Reshaping a helical minibinder against an aminopeptidase

A tryptophan on one strand of the target aminopeptidase lay at the heart of this site, beside a helix bearing leucines and polar side chains. The binder was a 64-residue protein with three helices. All structures and outcomes here came from computational prediction, and none was confirmed by experiment.

Target sequence: MRDRRIDRWADVLVNYALQAKSGQHAVIVGEYEALPLIEASYEKFIQKGVVVDVVMSPSAFKETLFAYASDELLSTPSPVTQYIADHCDLYLAIGAEGNSKLLSGVDPKRQAMASQARQPVLEAILNRAAAGKMRWSYTMFPTAAAAQDAEMGTKAYEEMIFNLGALNQEDPVAHWKKVEAEQQKIIDYLSDKHELRFRNPMGTDLRVNISGMKWVNCCGKINFPDGEVYTGPNLKASDGGVNGIARYSFPTLYRNTEVHEIELKFEKGAVVEANASKGQEFLREMIAQDAGAKFVGEIAIGTNYQMTTVTKNILFDEKFGGTFHLALGKGYPQTGNTNASALHWDMIFDLRNGGSITADEKEFYRDGQFLNL

Starting binder: SSEEEREKAKKIFISAAADYVAQHLSGVDEDELKDFIAKYSDALSGNFTPEAVIVLFEISRLLI

This is the structural model for those sequences.
């Protein structure tokens, strides 16, 4: 009997993320190790009256392909895969990490040939999703290999993934609809504000100009699970848009270097002091690499309250409910921040115990929680 | 020229996007990410979101 949390996961993907409707055509693309979630997702689509195709490949097929295929075969695109990408209404991708070194013995040029042959498929997916002609969603099904890569026991990793998805709850679809709606209310509230001020007992007092900047609602639709709202500072403001101190960051691993307890001081948008208890010289080198690296490209609030422990993995920790993060370097043009840099480094700061955020001097966040808006 | 300025901006975008994805995905080679992003740079630079880059990259690995 399949774990009920996998049925709940499929329900979230099909009904919340993809918003499946009768008469649509869906494809599920996934690896064999994700079979329980693939089966559950298929069932949810069928119950919704959706026409479904499943493209499921064991990881061993990749090894067989490179072991026996000619260069010509590797360079030949699949017309079936292309047709699906050009026409489907719903694209569900379910990853399952089986062996991160599966192709380590394969000639990189031959891997590039295979990748290049599939470029038109990926272009169709990206363009149709961006044009609103197709909805897409990605999720990673937990495996022993993924747990090992995360330096966790297999059961602990599985439980963390189920928790992050709110899949222990009776009705996680209702949970994620509430997340989407609440995050949208926060975004709408902030849309006409000019300045955020972040404070915590560790010494954070950071003012960020958000005048005219657009917020993005990361509520688990295209990458599940998720949990954040983000924008970028208005660096064109007369005061430079970012002023004050952010202190102390969560520990992080960036470009294979551990950096602990980052403290940044900003004046007129730019970092003017940067300290860390571990990795300080590396931090200062990253900030100095180009003109944009000392400016902020992103400001964000983590909203996933299902997360209960710091993992030291930025992928999970940046979503942690009760935190904010900033990214030094490149901004995201859809927010209005156009800072140019080869750097984009997320740094997470704690607001859980005694932290607060004000918008135009009115508090809307305290002790890691949004207040009533 | 404006074309030279666009090419420089494109290279900066590719590097920054690869750096973002590398910090969010374990076990991924940064040069592989740069090559991937370069192939889709026009579409990504016009409609770039961090989530879209991660999703597209993971789909590319599933399609092999």

Each variant was built on the parent sequence, meaning the best design so far, and compared with it. All substitutions were in the binder.

The first variant combined F13I and L63W. F13, in helix 1, had rested on target K330, while L63, in helix 3, lay against target V121 and L122 and made a backbone hydrogen bond to R118. Interaction was predicted to be disfavoured, and the parent stayed. No reliable pose emerged; tryptophan may have been too bulky, though F13I could also have been responsible.

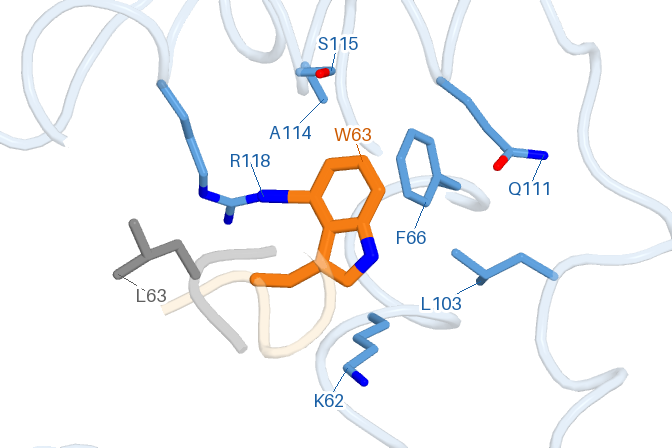
L63W near target F66, A114 and R118, with the old side chain gray, the new one orange and target residues blue. The close-ups each come from a single predicted structure, whose polar contacts are dashed; the discussion ignores those that don't recur across predictions.

K39L and L63F revisited that position and replaced a helix 2 lysine that hydrogen-bonded to target S115 and touched Q119. Predicted affinity turned out about the same, so neither was kept. L39 met target Q116 and Q119, and F63 lay against T81, R118 and V121, suggesting room for a single aromatic ring.

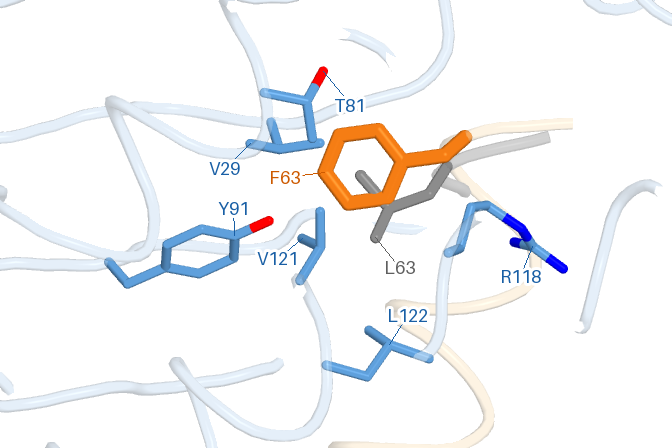
L63F among target T81, R118 and V121.

A16S and D19Q altered helix 1. A16 had touched target K330 and A342, and D19 had paired with target R255 and hydrogen-bonded to Y254 and H344. Modelled affinity was essentially unchanged, and the parent stood. S16 kept the same neighbours, while Q19 traded the salt bridge for a hydrogen bond to the target A342 backbone, perhaps an even exchange.

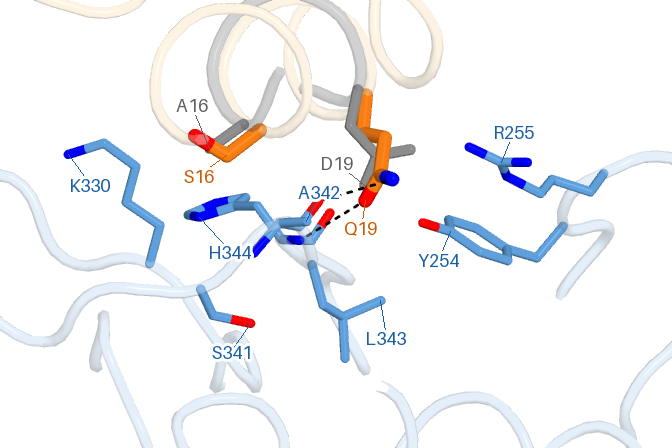
D19Q and A16S beside target Y254, R255, A342 and H344.

L56K and S60G fell in helix 3, where L56 sat against target L122, L126 and W136, and S60 against L122. Binding was predicted to be disfavoured, and the pair was dropped. The model could not settle on a pose. A charge in this greasy patch and a helix-loosening glycine were both plausible causes.

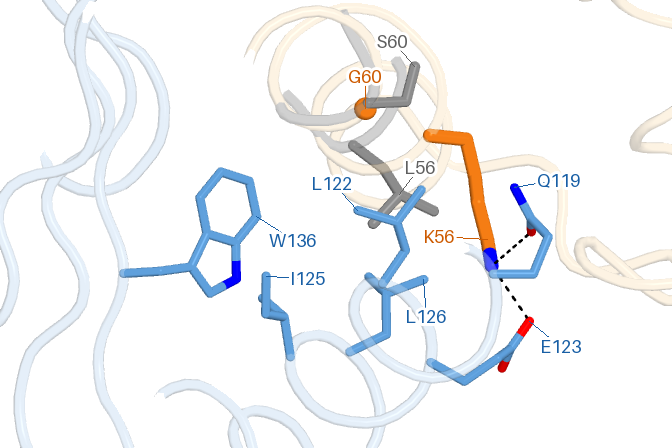
L56K and S60G facing target L122, L126 and W136.

F36M and L63P changed a helix 2 residue that only grazed target L122, along with the leucine next to target V121. Computed affinity came out lower, leaving the parent in place. No dependable pose was found, possibly because proline, lacking an amide hydrogen, distorted the end of helix 3.

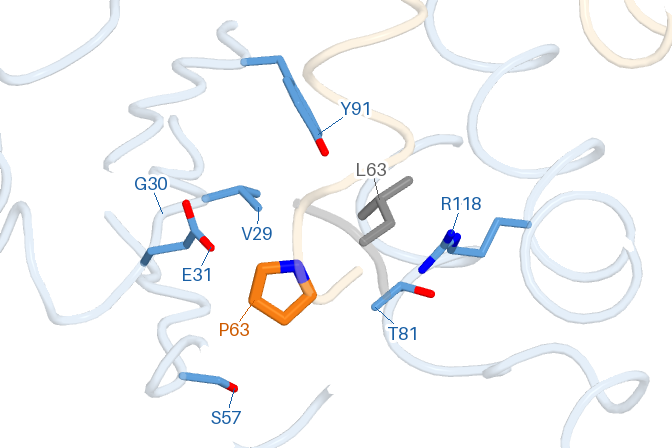
L63P near target T81, Y91 and R118.

S60A and I64V involved the serine on target L122 and the terminal isoleucine, which touched target K62, F66 and A114. Predicted affinity was higher, and this became the parent sequence. A60 stayed on L122, and V64 kept F66 and A114. The binder also shifted, bringing its I14 onto target Q119, E123 and L126. Alanine suits both a helix and a nonpolar neighbour, but the rearrangement made credit hard to assign.

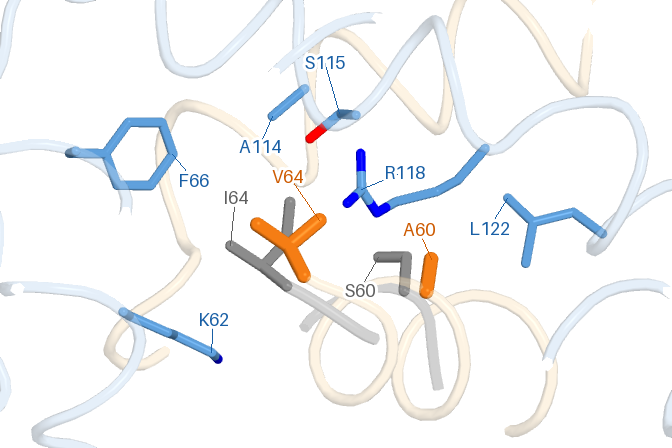
I64V and S60A with target K62, F66, A114 and L122.

I14N, A22T and S41M came next. Besides I14's new contacts, A22 touched target Q111 and A112, and S41, in helix 2, skimmed the target loop around K330. Interaction was predicted to be strongly disfavoured, and all were discarded. None of the new residues held a steady contact, and binder L25 left target F66 and L103. Losing the hydrophobic side chain at 14 was one likely contributor.

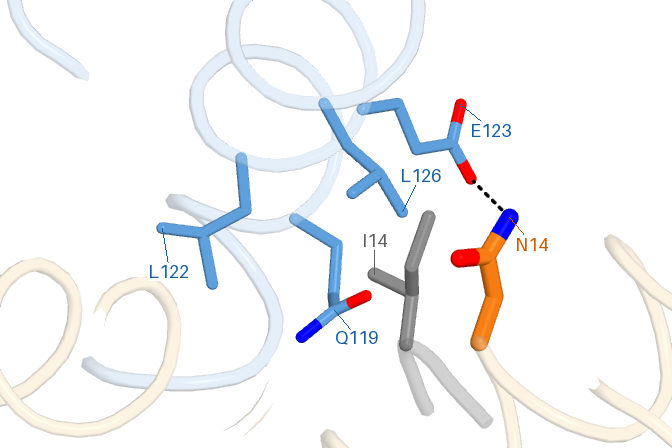
I14N opposite target Q119, E123 and L126.

E30Y, N47Y and A52Q were spread along the binder. E30, in helix 2, hydrogen-bonded to target N313 and touched L315; loop residue N47 brushed target A130; and A52, in helix 3, rested on target W136. Modelled affinity turned out higher, and all were carried forward. Y30 lay on L315, the other two kept their neighbours, and binder S26 gained a hydrogen bond to the target S100 backbone. A ring may have covered L315 better than a carboxylate, although its effect was not isolated.

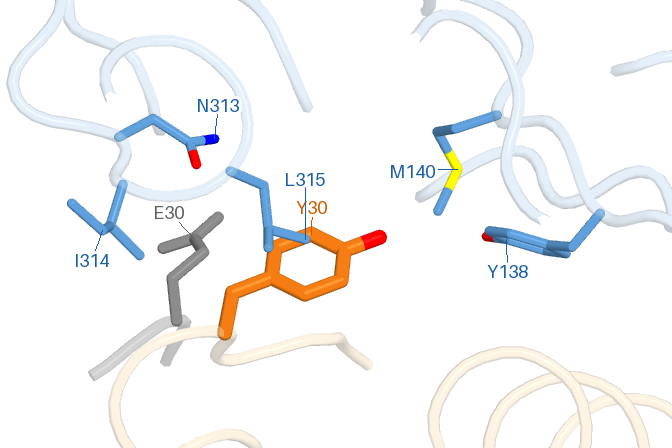
E30Y beside target N313, I314 and L315.

L25I and R61Q changed a loop leucine nestled against target F66, L103 and Q111, and a helix 3 arginine whose backbone bonded to target K62. Predicted affinity was much lower, so the parent was retained. Q61 preserved that bond, but I25 lost F66. Leucine's shape may have mattered, as may the arginine's charge, which paired with target E97 in other models.

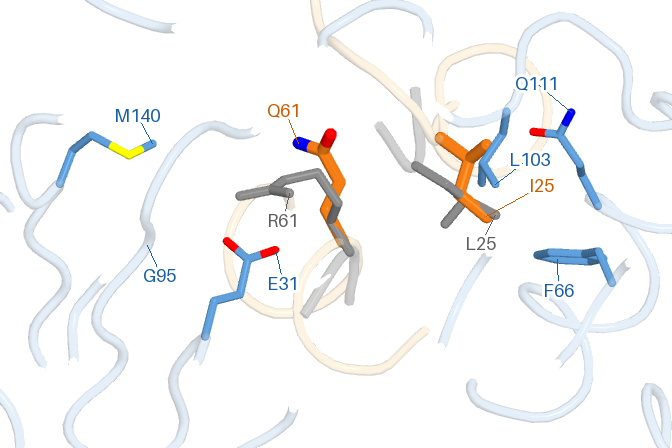
L25I and R61Q near target E31, F66, L103 and Q111.

In the D31S and E58F variant, the helix 2 aspartate had scarcely reached target Y254 and R255, while the helix 3 glutamate had hydrogen-bonded to target Y138. Interaction was predicted to be favoured, giving a new parent. S31 settled against Y254 and bonded to the R255 backbone, and F58 bridged target Y138 and L315. Both a closer polar fit and added nonpolar burial could have helped.

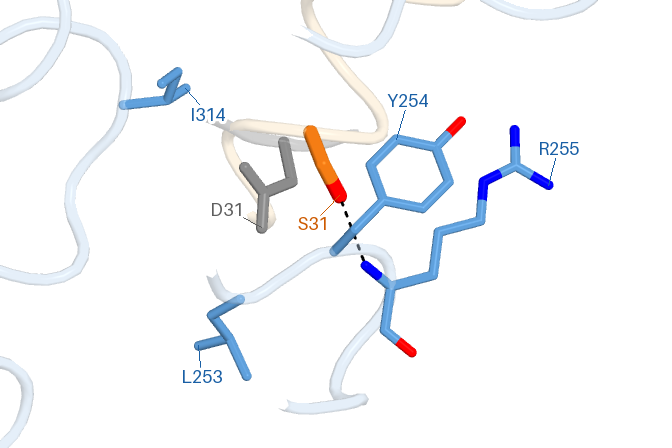
D31S next to target Y254 and R255.

S26T and L56F altered the loop serine bonded to target S100 and the leucine enclosed by target L122, I125, L126 and W136. Computed affinity fell sharply, and neither was adopted. There was no trustworthy pose to inspect, but either larger side chain might have crowded a snug position.

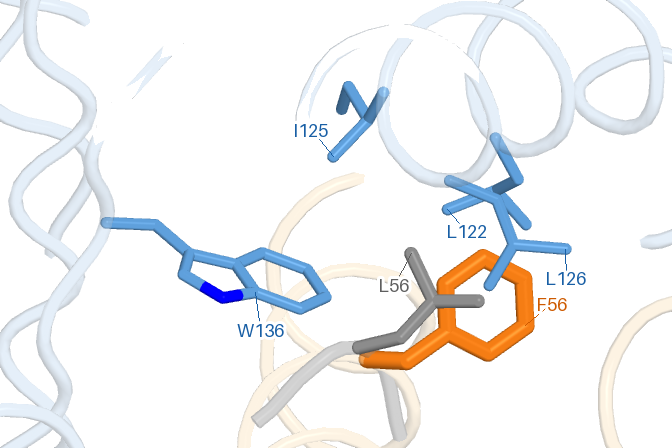
L56F among target L122, I125, L126 and W136.

E7L, R61Y and L62T followed. E7, in helix 1, lay near the like-charged target E123, R61 formed a salt bridge with target E97, and L62, in helix 3, contacted target V29, E31 and A93. Predicted affinity was far lower, and the parent stayed. L7 made no lasting contact, Y61 lacked the salt bridge, and T62 only grazed target V29 and Y91. The helix 3 losses probably outweighed any relief of repulsion.

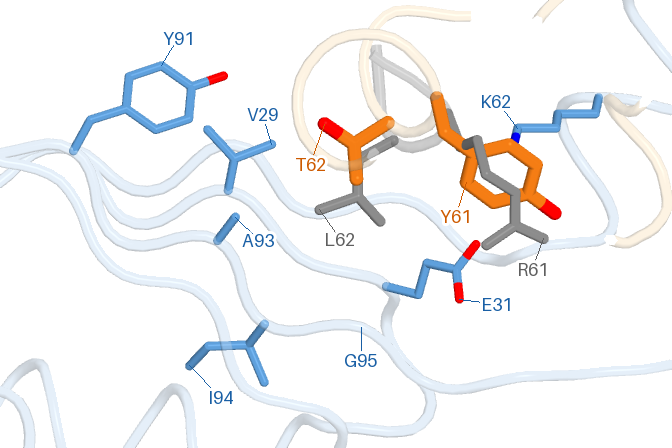
L62T and R61Y near target V29, E31, Y91 and A93.

A18S and F48A changed a helix 1 alanine touching target S115 and Q116, and a loop phenylalanine lying on target L126 and A130. Binding was predicted to be favoured, and both entered the parent. S18 additionally reached target Q119, a polar partner suited to a hydroxyl. A48 gave up most contact, but binder Y47 moved onto L126, perhaps compensating.

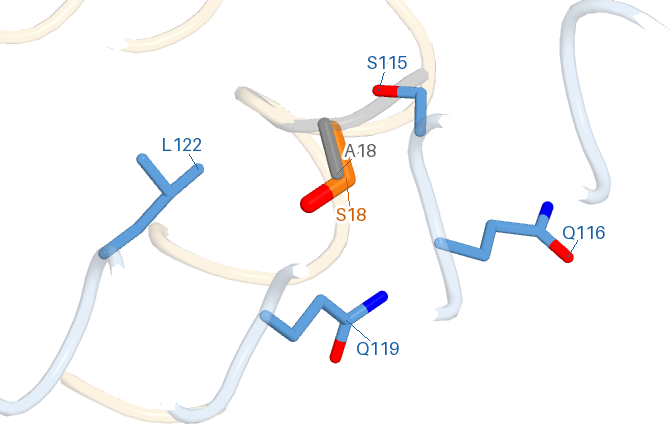
A18S beside target S115, Q116 and Q119.

I12E and G27S affected a helix 1 residue with no stable target contact and a loop glycine at the fringe of target E97 and S100. Modelled affinity turned out about the same, and the parent was kept. E12 stayed clear and S27 rested on S100, consistent with both positions being peripheral.

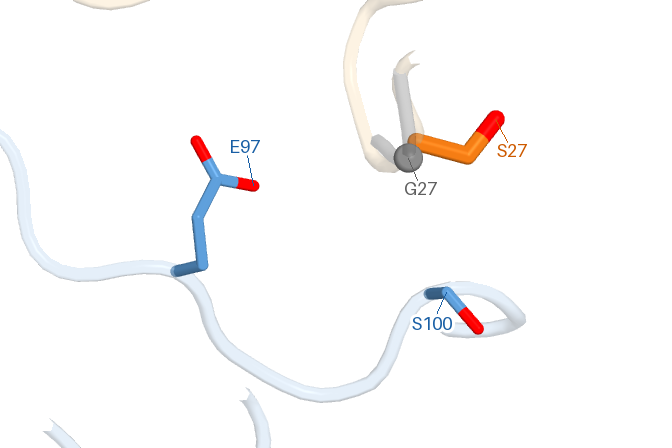
G27S near target E97 and S100.

A22V and L63V replaced the alanine on target A112 and the leucine on target V121. Predicted affinity was lower, so both were set aside. V22 added target Q111, and V63 touched T81 but lost V121, while binder I14 and S18 also shed contacts. Valine's shorter reach at 63, or its poor helix propensity at either position, may have been to blame.

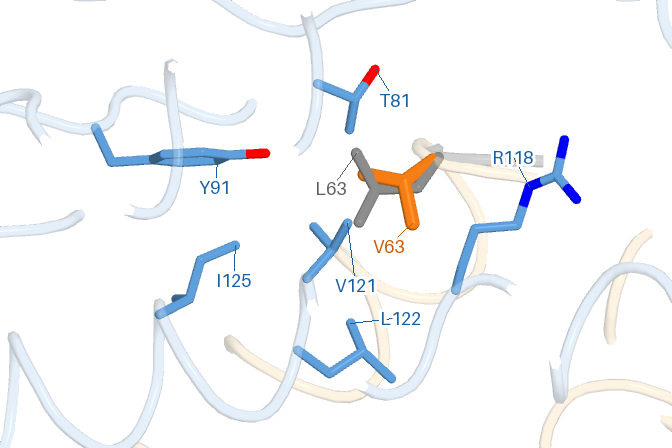
L63V near target T81, R118 and V121.

I14L came with A38R. I14 lay against target Q119, L122 and E123, and A38, in helix 2, against target K330 and H344. Interaction was predicted to be disfavoured, and the parent remained. L14 kept the same partners, and R38 added hydrogen bonds to the backbone of target S341 and A342. The contacts did not explain the decline, though arginine beside K330 may have carried an electrostatic cost.

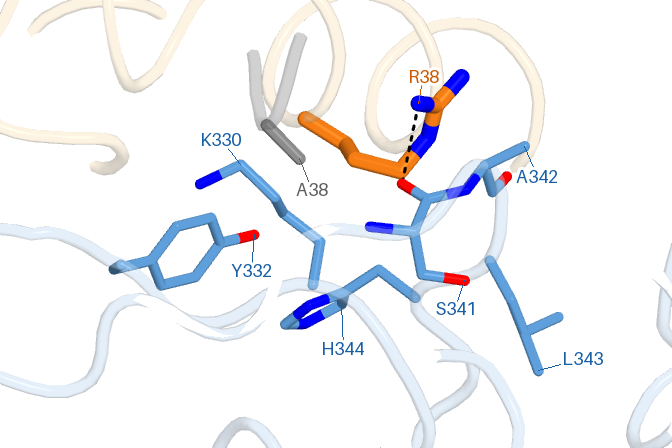
A38R against target K330, S341, A342 and H344.

I14L was then paired with L44I, at a helix 2 position lacking steady target contact. Computed affinity turned out higher, and both were kept. L14 and I44 each reached target L126, and binder K10 formed a salt bridge with target E123. Better coverage of L126 was a plausible reason. The contrast cast suspicion on A38R in the preceding variant, though I14L was never tested alone.

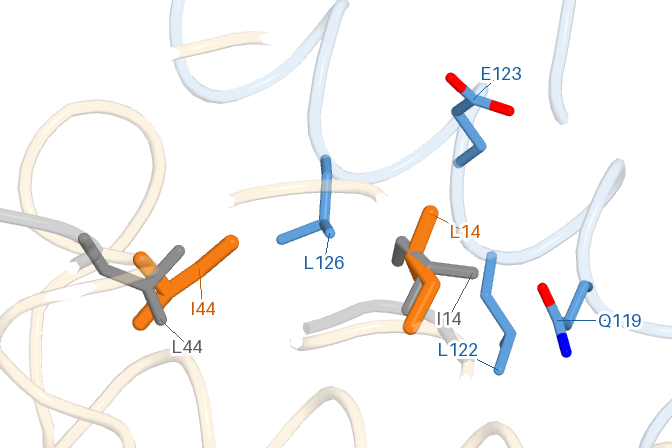
I14L and L44I around target L122, E123 and L126.

This variant was the best overall, with a confidently modelled interface and far better predicted binding than the start. It carried I14L, A18S, E30Y, D31S, L44I, N47Y, F48A, A52Q, E58F, S60A and I64V.

Final binder: SSEEEREKAKKIFLSAASDYVAQHLSGVDYSELKDFIAKYSDAISGYATPEQVIVLFFIARLLV

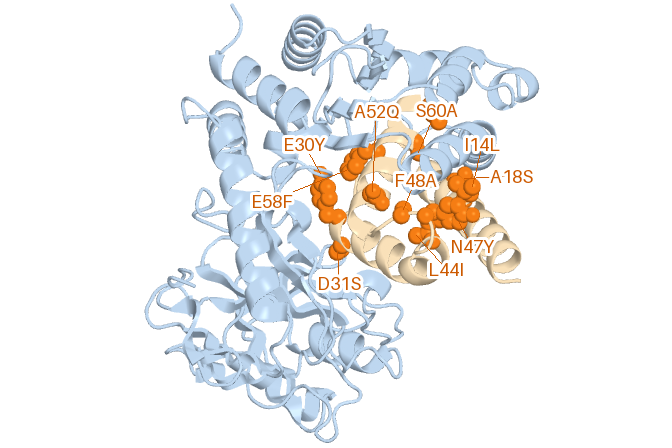
The final complex, with the target pale blue, the binder pale orange and side chains that differ from the start as orange spheres.

The predictions favoured nonpolar coverage of target L122, I125, L126 and W136, supplied by leucines at binder positions 14 and 56, isoleucines at 44 and 59, and alanine at 60. They also favoured leucines at 25, 62 and 63, and aromatic rings at 30 and 58 near target L315 and Y138. Around this core, the preferred design placed serines at 18, 26 and 31 for hydrogen bonding, and matched charges, with binder K10, K34, D35, D42 and R61 facing target E123, E318, R255, K330 and E97, respectively.

The changes to avoid, always inferred from combined substitutions, were charge or extra bulk at binder position 56, a polar residue at 14 or 62, branching next to the backbone at 22, 25 or 26, arginine at 38, loss of arginine at 61, and tryptophan, proline or valine at 63.